A tyrosine in a surface loop was the landmark of this site on a TIGR03067 domain-containing protein from Hyphomicrobiales. Beside it lay a stretch of strands bearing a glutamate and an arginine. The binder was a nanobody of 116 residues.

Target sequence: MKTAVLVTTALLFATPALAADPVSLLGTWKGEEAGVGAKDGWDRHDLLLEVREQQGVAFKAMKSYGAPGAYETSEVHGSMTPDGRIVVVVDADGVFTGSLAGPDVLDLCYAETGEDASAKCSRLVRQK

Starting nanobody: EVQLVESGGGLVQAGGSLRLFCAASGFTVNEYIIAWLRQAPGKRREWVALIFVLGLTLYADSVKDRFTISRDNAKNTVSLQMNSLKPEDTAIYFCARLGSRGNILWGQGTQVTVSS

Co-folded model of the target and the binder:
């Protein structure tokens, strides 16, 4: 008597992993920026990012900084890793880098080189 | 051409209400921060209310809960509803568009006078 060994091959269907949609940065982010620069010295002021448009990981925003009645504004451009672990925003003069510290908390640091060399950091909170 | 024109100023009794309008031409009001500022005789110009591009509003402490800034994108206007007016609210009120590098577009102003 030959014992037949039944070998059952299970076909594992690997479903493709669904790519998670990038986290949304849409909305108004507000906080205080503090740091030091060659031109302004020790400095503390309001910082706002208004993210109006996002396409995938890329976004456009309006940056405002300073104090009420004297905000300076400019359009800024950004991108991020899909989970927001790395966020980059550029303006005409320098670069913000940072990360989402929570769904509605964005930590950013700004670096500018040259004659107005500056380093300033902020914790921004998404406004309702 | 790019301009702001204020209207709605006038004389009102203390405790009364008044609504100011700021009409924009040459640009779209929801693309900029629009502010109301005021200047009383012998005093510095001070900010009163702001509306940000995405609609966040801020108010000076002296007018909080009495004044409301709002925006009508279809009419391309920003307005300031002023309630519970006090004599110290007497001033010329200016609409302004804030921009980069301190570039501010001003309207000509509208007088508000609150009598006791």
């Amino acid at each position: 008597m030959k014992t037949a060994v039944l070998v059952t091959t299970a076909l594992l269907f690997a479903t493709p992993a669904l790519a998670a949609d990038p986290v949304s940065l849409l909305g108004t982010w507000k906080g205080e920026e503090a740091g030091v620069g060659a031109k302004d010295g020790w400095d503390r002021h309001d910082l706002l990012l208004e993210v109006r448009e996002q396409q995938g990981v890329a976004f456009k925003a309006m940056k405002s900084y300073g104090a009420p009645g004297a905000y300076e504004t400019s359009e800024v451009h950004g991108s991020m890793t899909p989970d927001g672990r790395i966020v980059v925003v550029v303006d005409a003069d320098g670069v913000f880098t940072g990360s989402l510290a929570g769904p509605d908390v964005l930590d950013l640091c700004y670096a500018e080189t040259g004659e107005d060399a500056s380093a300033k950091c902020s914790r921004l909170v998404r406004q309702k | 051409e790019v301009q702001l024109v204020e209207s709605g100023g006038g004389l009102v009794q203390a405790g009364g209400s008044l609504r100011l309008f700021c009409a924009a031409s040459g640009f779209t009001v929801n693309e900029y921060i629009i502010a109301w500022l005021r200047q009383a005789p012998g005093k510095r110009r001070e900010w009163v209310a702001l509306i940000f591009v995405l609609g966040l509003t801020l108010y000076a402490d002296s007018v909080k809960d009495r004044f409301t800034i709002s925006r009508d994108n279809a009419k391309n206007t920003v307005s300031l509803q002023m309630n519970s007016l006090k004599p110290e609210d007497t001033a010329i009120y200016f609409c302004a568009r804030l921009g980069s590098r301190g570039n501010i577009l001003w309207g000509q102003g509208t007088q508000v006078t609150v009598s006791s």

All structures and effects on binding described here came from computation, not experiment. Residues are numbered sequentially along each chain, not by an antibody scheme.

In the starting model, the nanobody's I33, L50 and F52 lay against that tyrosine, Y71, while its framework residue W47 rested on P68 and G69 of the same target loop. CDR2 covered the target's E50 and R52, and the backbone of CDR3 hydrogen-bonded to the target's E72 and T73. Each variant was made from the best design up to that point, called the working design, and compared with it.

## Variant 1: F52Y/L98M

The nanobody's F52, in CDR2, packed against the target's L48, E50 and Y71, while L98, in CDR3, only grazed Y71 and T73. Replacing them with tyrosine and methionine gave a much poorer predicted binder, and the starting design was retained. No reliable binding pose emerged. The added hydroxyl may have crowded the space around the ring, but the pair alone could not show which mutation was responsible.

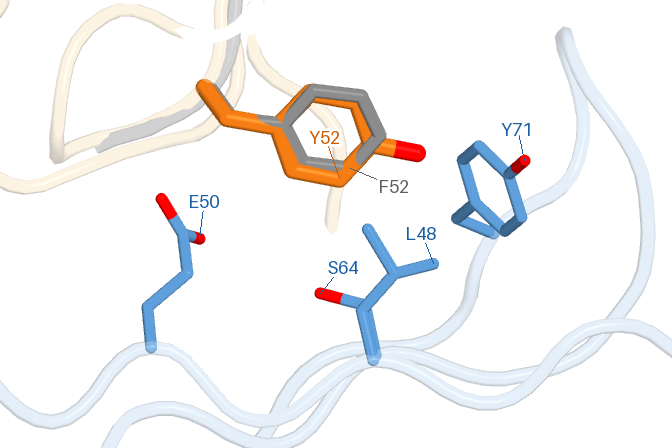
F52Y is laid onto the earlier design's pose near the target's L48, E50, S64 and Y71, with the old side chain gray, the new one orange and target residues blue. These views use one predicted model apiece and draw its polar contacts as dashes; some don't hold up in repeat predictions, and the text doesn't count them.

## Variant 2: N30D

N30, in the nanobody's CDR1, hydrogen-bonded through its backbone to the target's R52. The mutation to aspartate was predicted to be harmless but no improvement, and was not kept. The bond persisted, as might be expected of one that does not use the side chain. The new negative charge formed no salt bridge with the arginine, and the nanobody's V53 lost its packing on the target's E50.

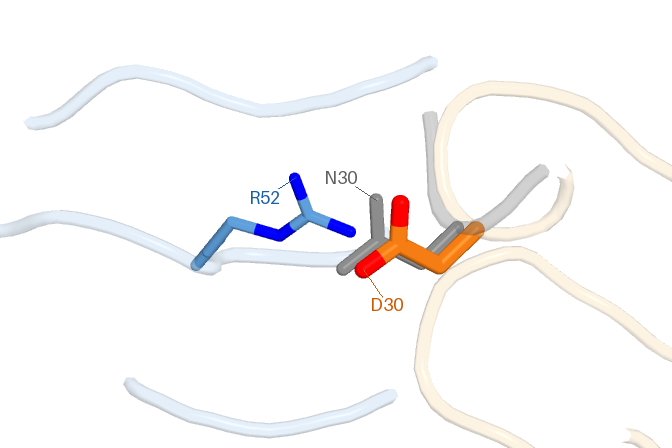
N30D is shown with the target's R52.

## Variant 3: L98Q

Here the nanobody's L98, with its marginal contact to the target's Y71 and T73, became glutamine. The variant was a better predicted binder and became the working design. Q98 packed on the target's G69 and hydrogen-bonded to the backbone of A70 and Y71. A longer side chain, unbranched until its tip, probably reached the loop more easily than leucine did, and the exposed backbone there offered partners for an amide.

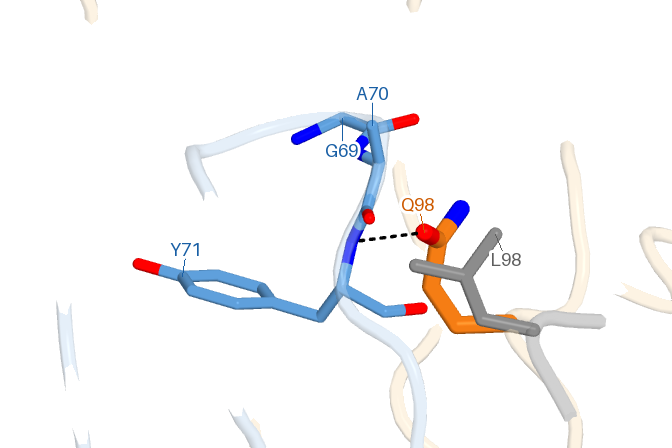
L98Q is shown with the target's G69, A70 and Y71.

## Variant 4: L54F

The nanobody's L54, in CDR2, packed on the target's G27, E50 and R52, and its backbone hydrogen-bonded to E50. Phenylalanine in its place was predicted to be very harmful and was discarded. The complex could no longer be modelled with confidence. Both residues are hydrophobic, so shape was the likely problem: a broad, rigid ring may not fit where leucine did without displacing the backbone bond.

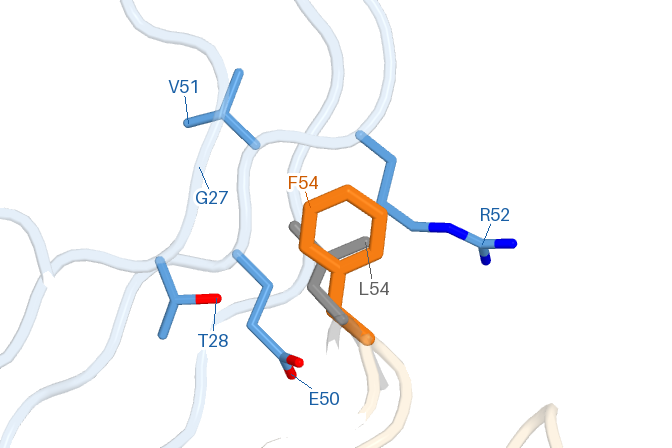
L54F is shown with the target's G27, T28, E50, V51 and R52.

## Variant 5: S100P

S100, in CDR3, had begun with a backbone hydrogen bond to the target's T73, but in the working design it only brushed that residue. Proline was predicted to be helpful and was carried forward. P100 touched T73 just as lightly, so the contacts did not explain the gain. Proline restricts backbone rotation and may have held CDR3 in a shape suited to binding.

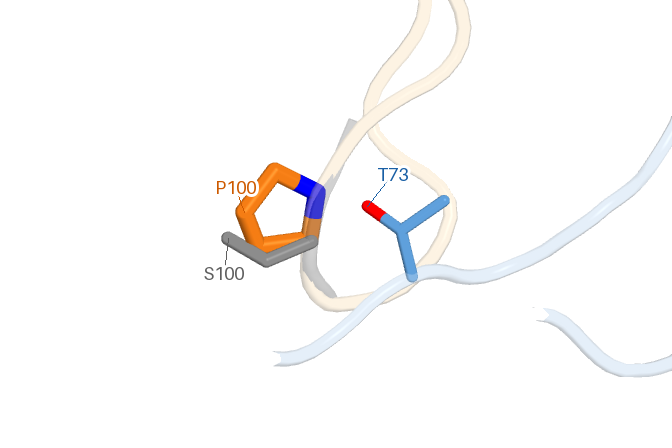
S100P is shown with the target's T73.

## Variant 6: F52S/Q98M

This variant put serine in place of the nanobody's F52, which lay against the target's L48, E50 and Y71. It also put methionine in place of Q98, which packed on the target's G69 and bonded to the Y71 backbone. It was a far poorer predicted binder and was dropped. No dependable pose was found. Serine may have left the ring's space too empty, while methionine could not repeat the amide's hydrogen bond.

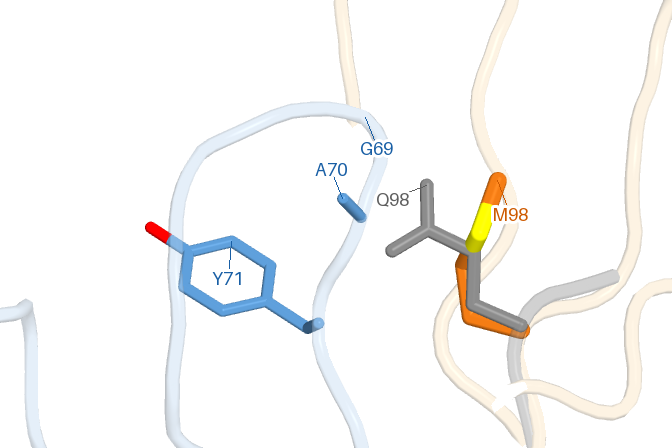
Q98M is laid onto the earlier design's pose beside the target's G69, A70 and Y71.

## Variant 7: L56N/Q98F

The nanobody's L56, in CDR2, rested on the target's T28 and Q127, and Q98 engaged the target's G69 and Y71. Together, asparagine and phenylalanine at these positions were predicted to be strongly harmful, and neither was kept. The model gave no clear placement for the nanobody. Lost nonpolar packing in CDR2, excess bulk in CDR3, or both could have been the cause.

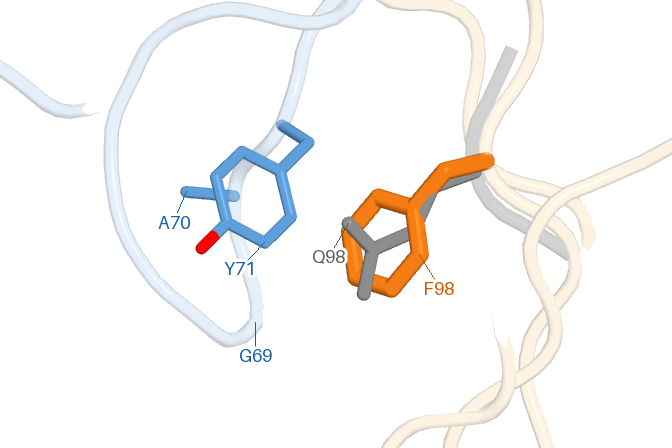
Q98F is superimposed on the earlier design's pose with the target's G69, A70 and Y71.

## Variant 8: L54N/G55K

These mutations altered neighbors in CDR2: L54, seated on the target's G27, E50 and R52, and G55, which scarcely met E50. The result was a much poorer predicted binder, so the working design stood. Its binding pose was uncertain. Asparagine is close to leucine in size but polar, and lysine may have strained a turn that relied on glycine's flexibility. The two effects could not be separated.

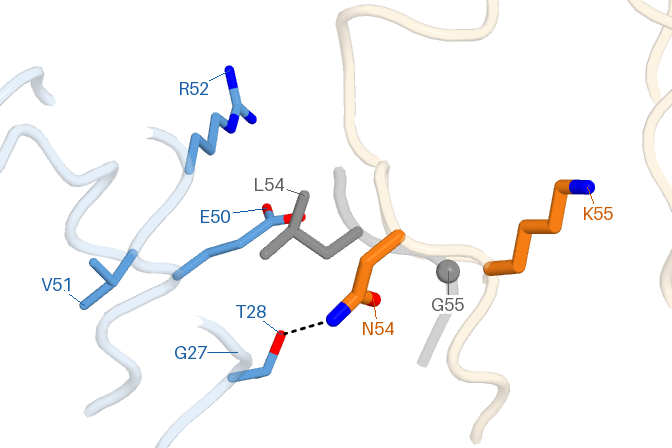
L54N/G55K is shown with the target's G27, T28, E50, V51 and R52.

## Variant 9: Q98M

The nanobody's Q98, packed on the target's G69 and bonded to the Y71 backbone, was now changed to methionine alone. The mutation was predicted to be neutral, and glutamine stayed. M98 packed on both G69 and Y71, apparently making up for the lost hydrogen bond. Reach and a slender shape therefore seemed to matter more than polarity. This tolerance also pointed to F52S as the main liability in variant 6 and, less directly, to F52Y in variant 1.

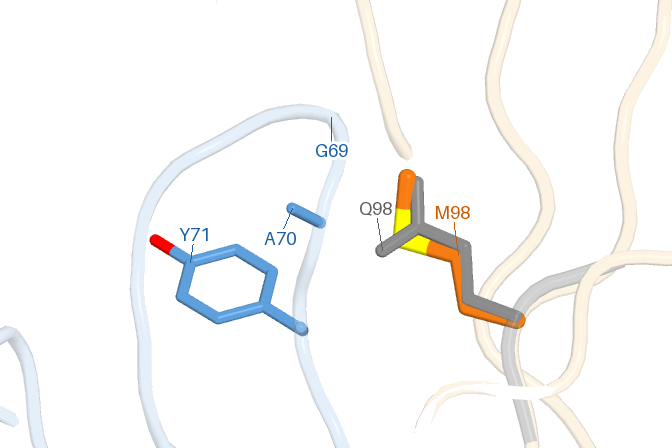
Q98M is shown with the target's G69, A70 and Y71.

## Variant 10: Q98F

Phenylalanine alone next replaced the nanobody's Q98 at its contact with the target's G69 and Y71. This was a far poorer predicted binder and was set aside. No convincing pose remained. Since nonpolar methionine had been tolerated, the ring's bulk and rigidity were the likelier fault. Q98F was enough to account for variant 7, leaving the effect of L56N unknown.

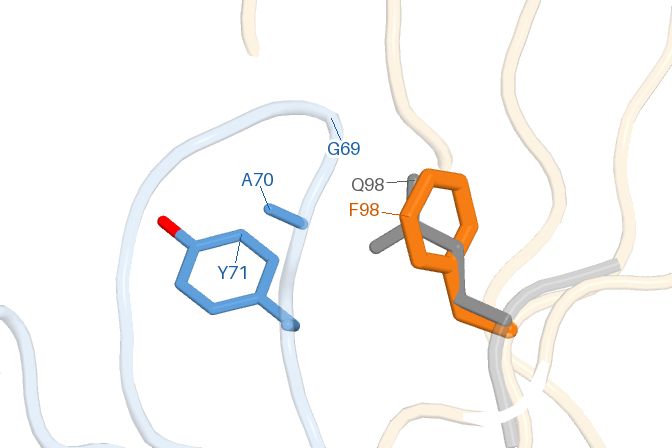
Q98F is placed on the earlier design's pose near the target's G69, A70 and Y71.

## Variant 11: E31P

E31, in the nanobody's CDR1, made only glancing contact with the target's M62. Proline here was predicted to be very harmful and was not adopted. P31 lightly touched the target's R52 and M62, a difference too small to explain the loss. Proline may have distorted CDR1, or the glutamate's charge may have been useful at a distance.

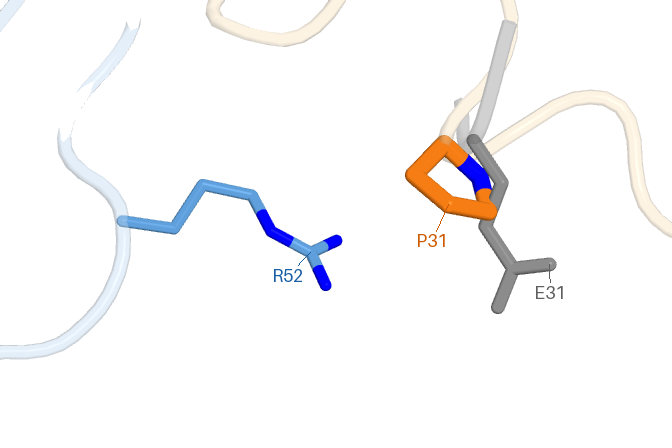
E31P is shown with the target's R52.

## Variant 12: F52T/R101K

Threonine replaced the nanobody's F52 against the target's L48, E50 and Y71. Lysine replaced R101 in CDR3, which by now only skimmed the target's E72 and T73. The variant was a better predicted binder, and both mutations entered the working design.

T52 gave up the ring's packing and hydrogen-bonded to the target's E50. K101 lay loosely near the target's E72 and D93, and the nanobody's I33 lost its packing on T73. The new bond was a plausible source of the gain, although neither mutation was tested alone. Serine also has a hydroxyl and had fared badly in variant 6, so threonine's methyl group may have mattered by filling space or steadying the local conformation.

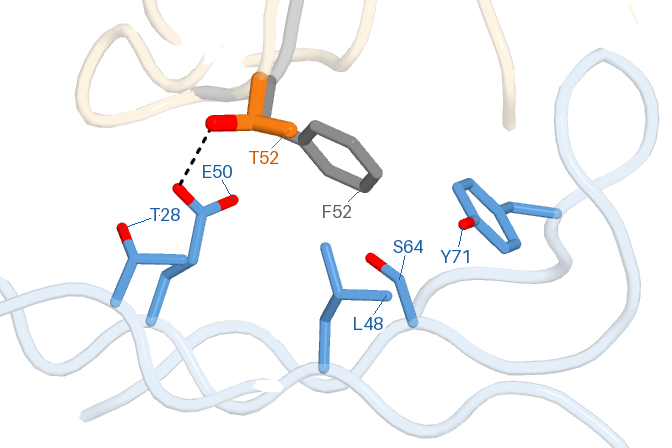
F52T is shown with the target's T28, L48, E50, S64 and Y71.

## Variant 13: Q98V/K101V

The nanobody's Q98 now packed on the target's G69 and bonded to the backbone of G69, A70 and Y71, while K101 had faint contact with the target's E72 and D93. Changing both to valine was predicted to be severely harmful, and the working design was unchanged. The nanobody had no well-defined pose. Valine was probably too short to reach the loop from position 98, though removing a positive charge near acidic target residues may also have contributed.

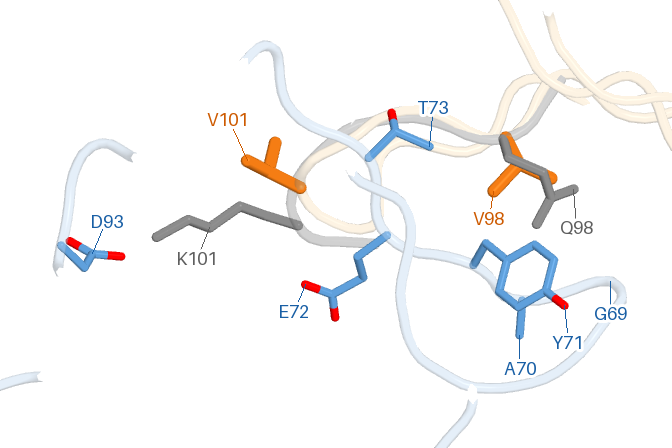
Q98V/K101V is laid onto the earlier design's pose with the target's G69, A70, Y71, E72, T73 and D93.

## Variant 14: G99T/G102I

This variant replaced glycines in CDR3: G99, which shared a backbone-to-backbone hydrogen bond with the target's T73, and G102, which just reached the target's E72. It was a much poorer predicted binder and was not retained. T99 only grazed T73, I102 made no lasting contact, and the nanobody's Q98 lost its packing on the target's G69. One or both branched side chains probably reshaped CDR3 and drew its backbone away from the target strand.

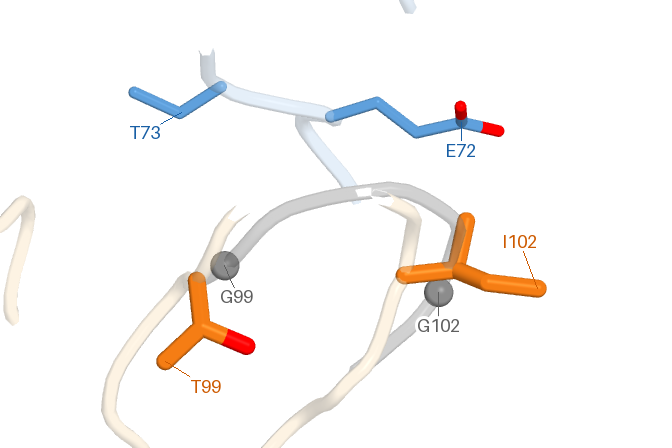
G99T/G102I is shown with the target's E72 and T73.

## Variant 15: N30Y

By this stage the nanobody's N30 had no persistent contact with the target. Tyrosine was predicted to be harmless, with no clear benefit, so asparagine remained. Y30 found no steady partner either. As with aspartate earlier, the side chain seemed to lie outside the part of the interface that mattered.

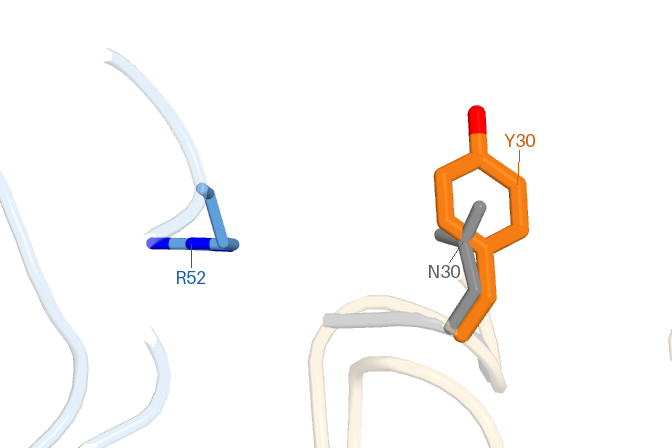
N30Y is shown with the target's R52.

## Variant 16: E31W/Q98W

Tryptophan replaced both the nanobody's E31, in slight contact with the target's R52 and M62, and Q98, bonded to the target backbone from G69 to Y71. The variant was a far poorer predicted binder and was discarded. No trustworthy pose was obtained. The outcome fitted the earlier trouble with a ring at position 98, but E31W may have shared the blame.

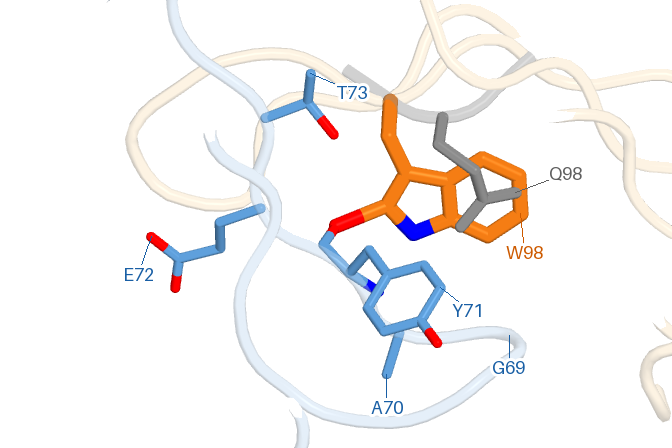
Q98W is superimposed on the earlier design's pose with the target's G69, A70, Y71, E72 and T73.

## The resulting design

The best design was variant 12, which carried F52T/L98Q/S100P/R101K. It was a far better predicted binder than the starting nanobody, and its interface was modelled with confidence.

Final nanobody: EVQLVESGGGLVQAGGSLRLFCAASGFTVNEYIIAWLRQAPGKRREWVALITVLGLTLYADSVKDRFTISRDNAKNTVSLQMNSLKPEDTAIYFCARQGPKGNILWGQGTQVTVSS

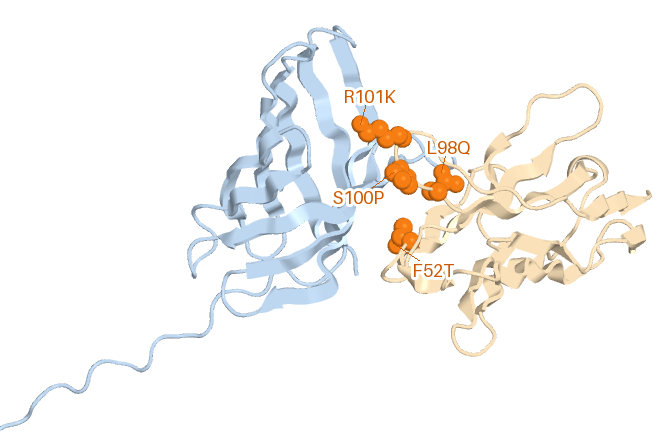
The whole final complex is shown with the target pale blue, the binder pale orange and the side chains that differ from the start as orange spheres.

## What the target wants from a binder

At the target's loop from P68 to Y71, the predictions favored a long, flexible side chain at nanobody position 98, either glutamine to bond with the backbone or methionine to pack against the loop. The nanobody's I33, W47 and L50 supplied nonpolar packing around the same loop, although they were never varied.

At the target's E50, the favored arrangement combined a hydrogen bond from the nanobody's T52 with backbone bonds from V53 and L54. Leucine suited position 54, over the target's G27, E50 and R52. The nanobody's L56 lay on the target's T28 and Q127, and its L58 on the target's K30, but their individual contributions were not established. In CDR3, the predictions favored keeping G99 paired with the target's T73 and following it with proline. Lysine at 101 was supported only together with T52, and nanobody position 30 appeared indifferent to the side chains tried.

The predictions argued against phenylalanine at nanobody position 54 or 98, and against proline at 31. On the weaker evidence of paired mutations, they also disfavored tyrosine or serine at 52, valine or tryptophan at 98, L54N/G55K, and branched replacements for the glycines at 99 and 102. Overall they favored side chains of modest bulk that reached the target's loop and glutamate while leaving the backbone hydrogen bonds intact.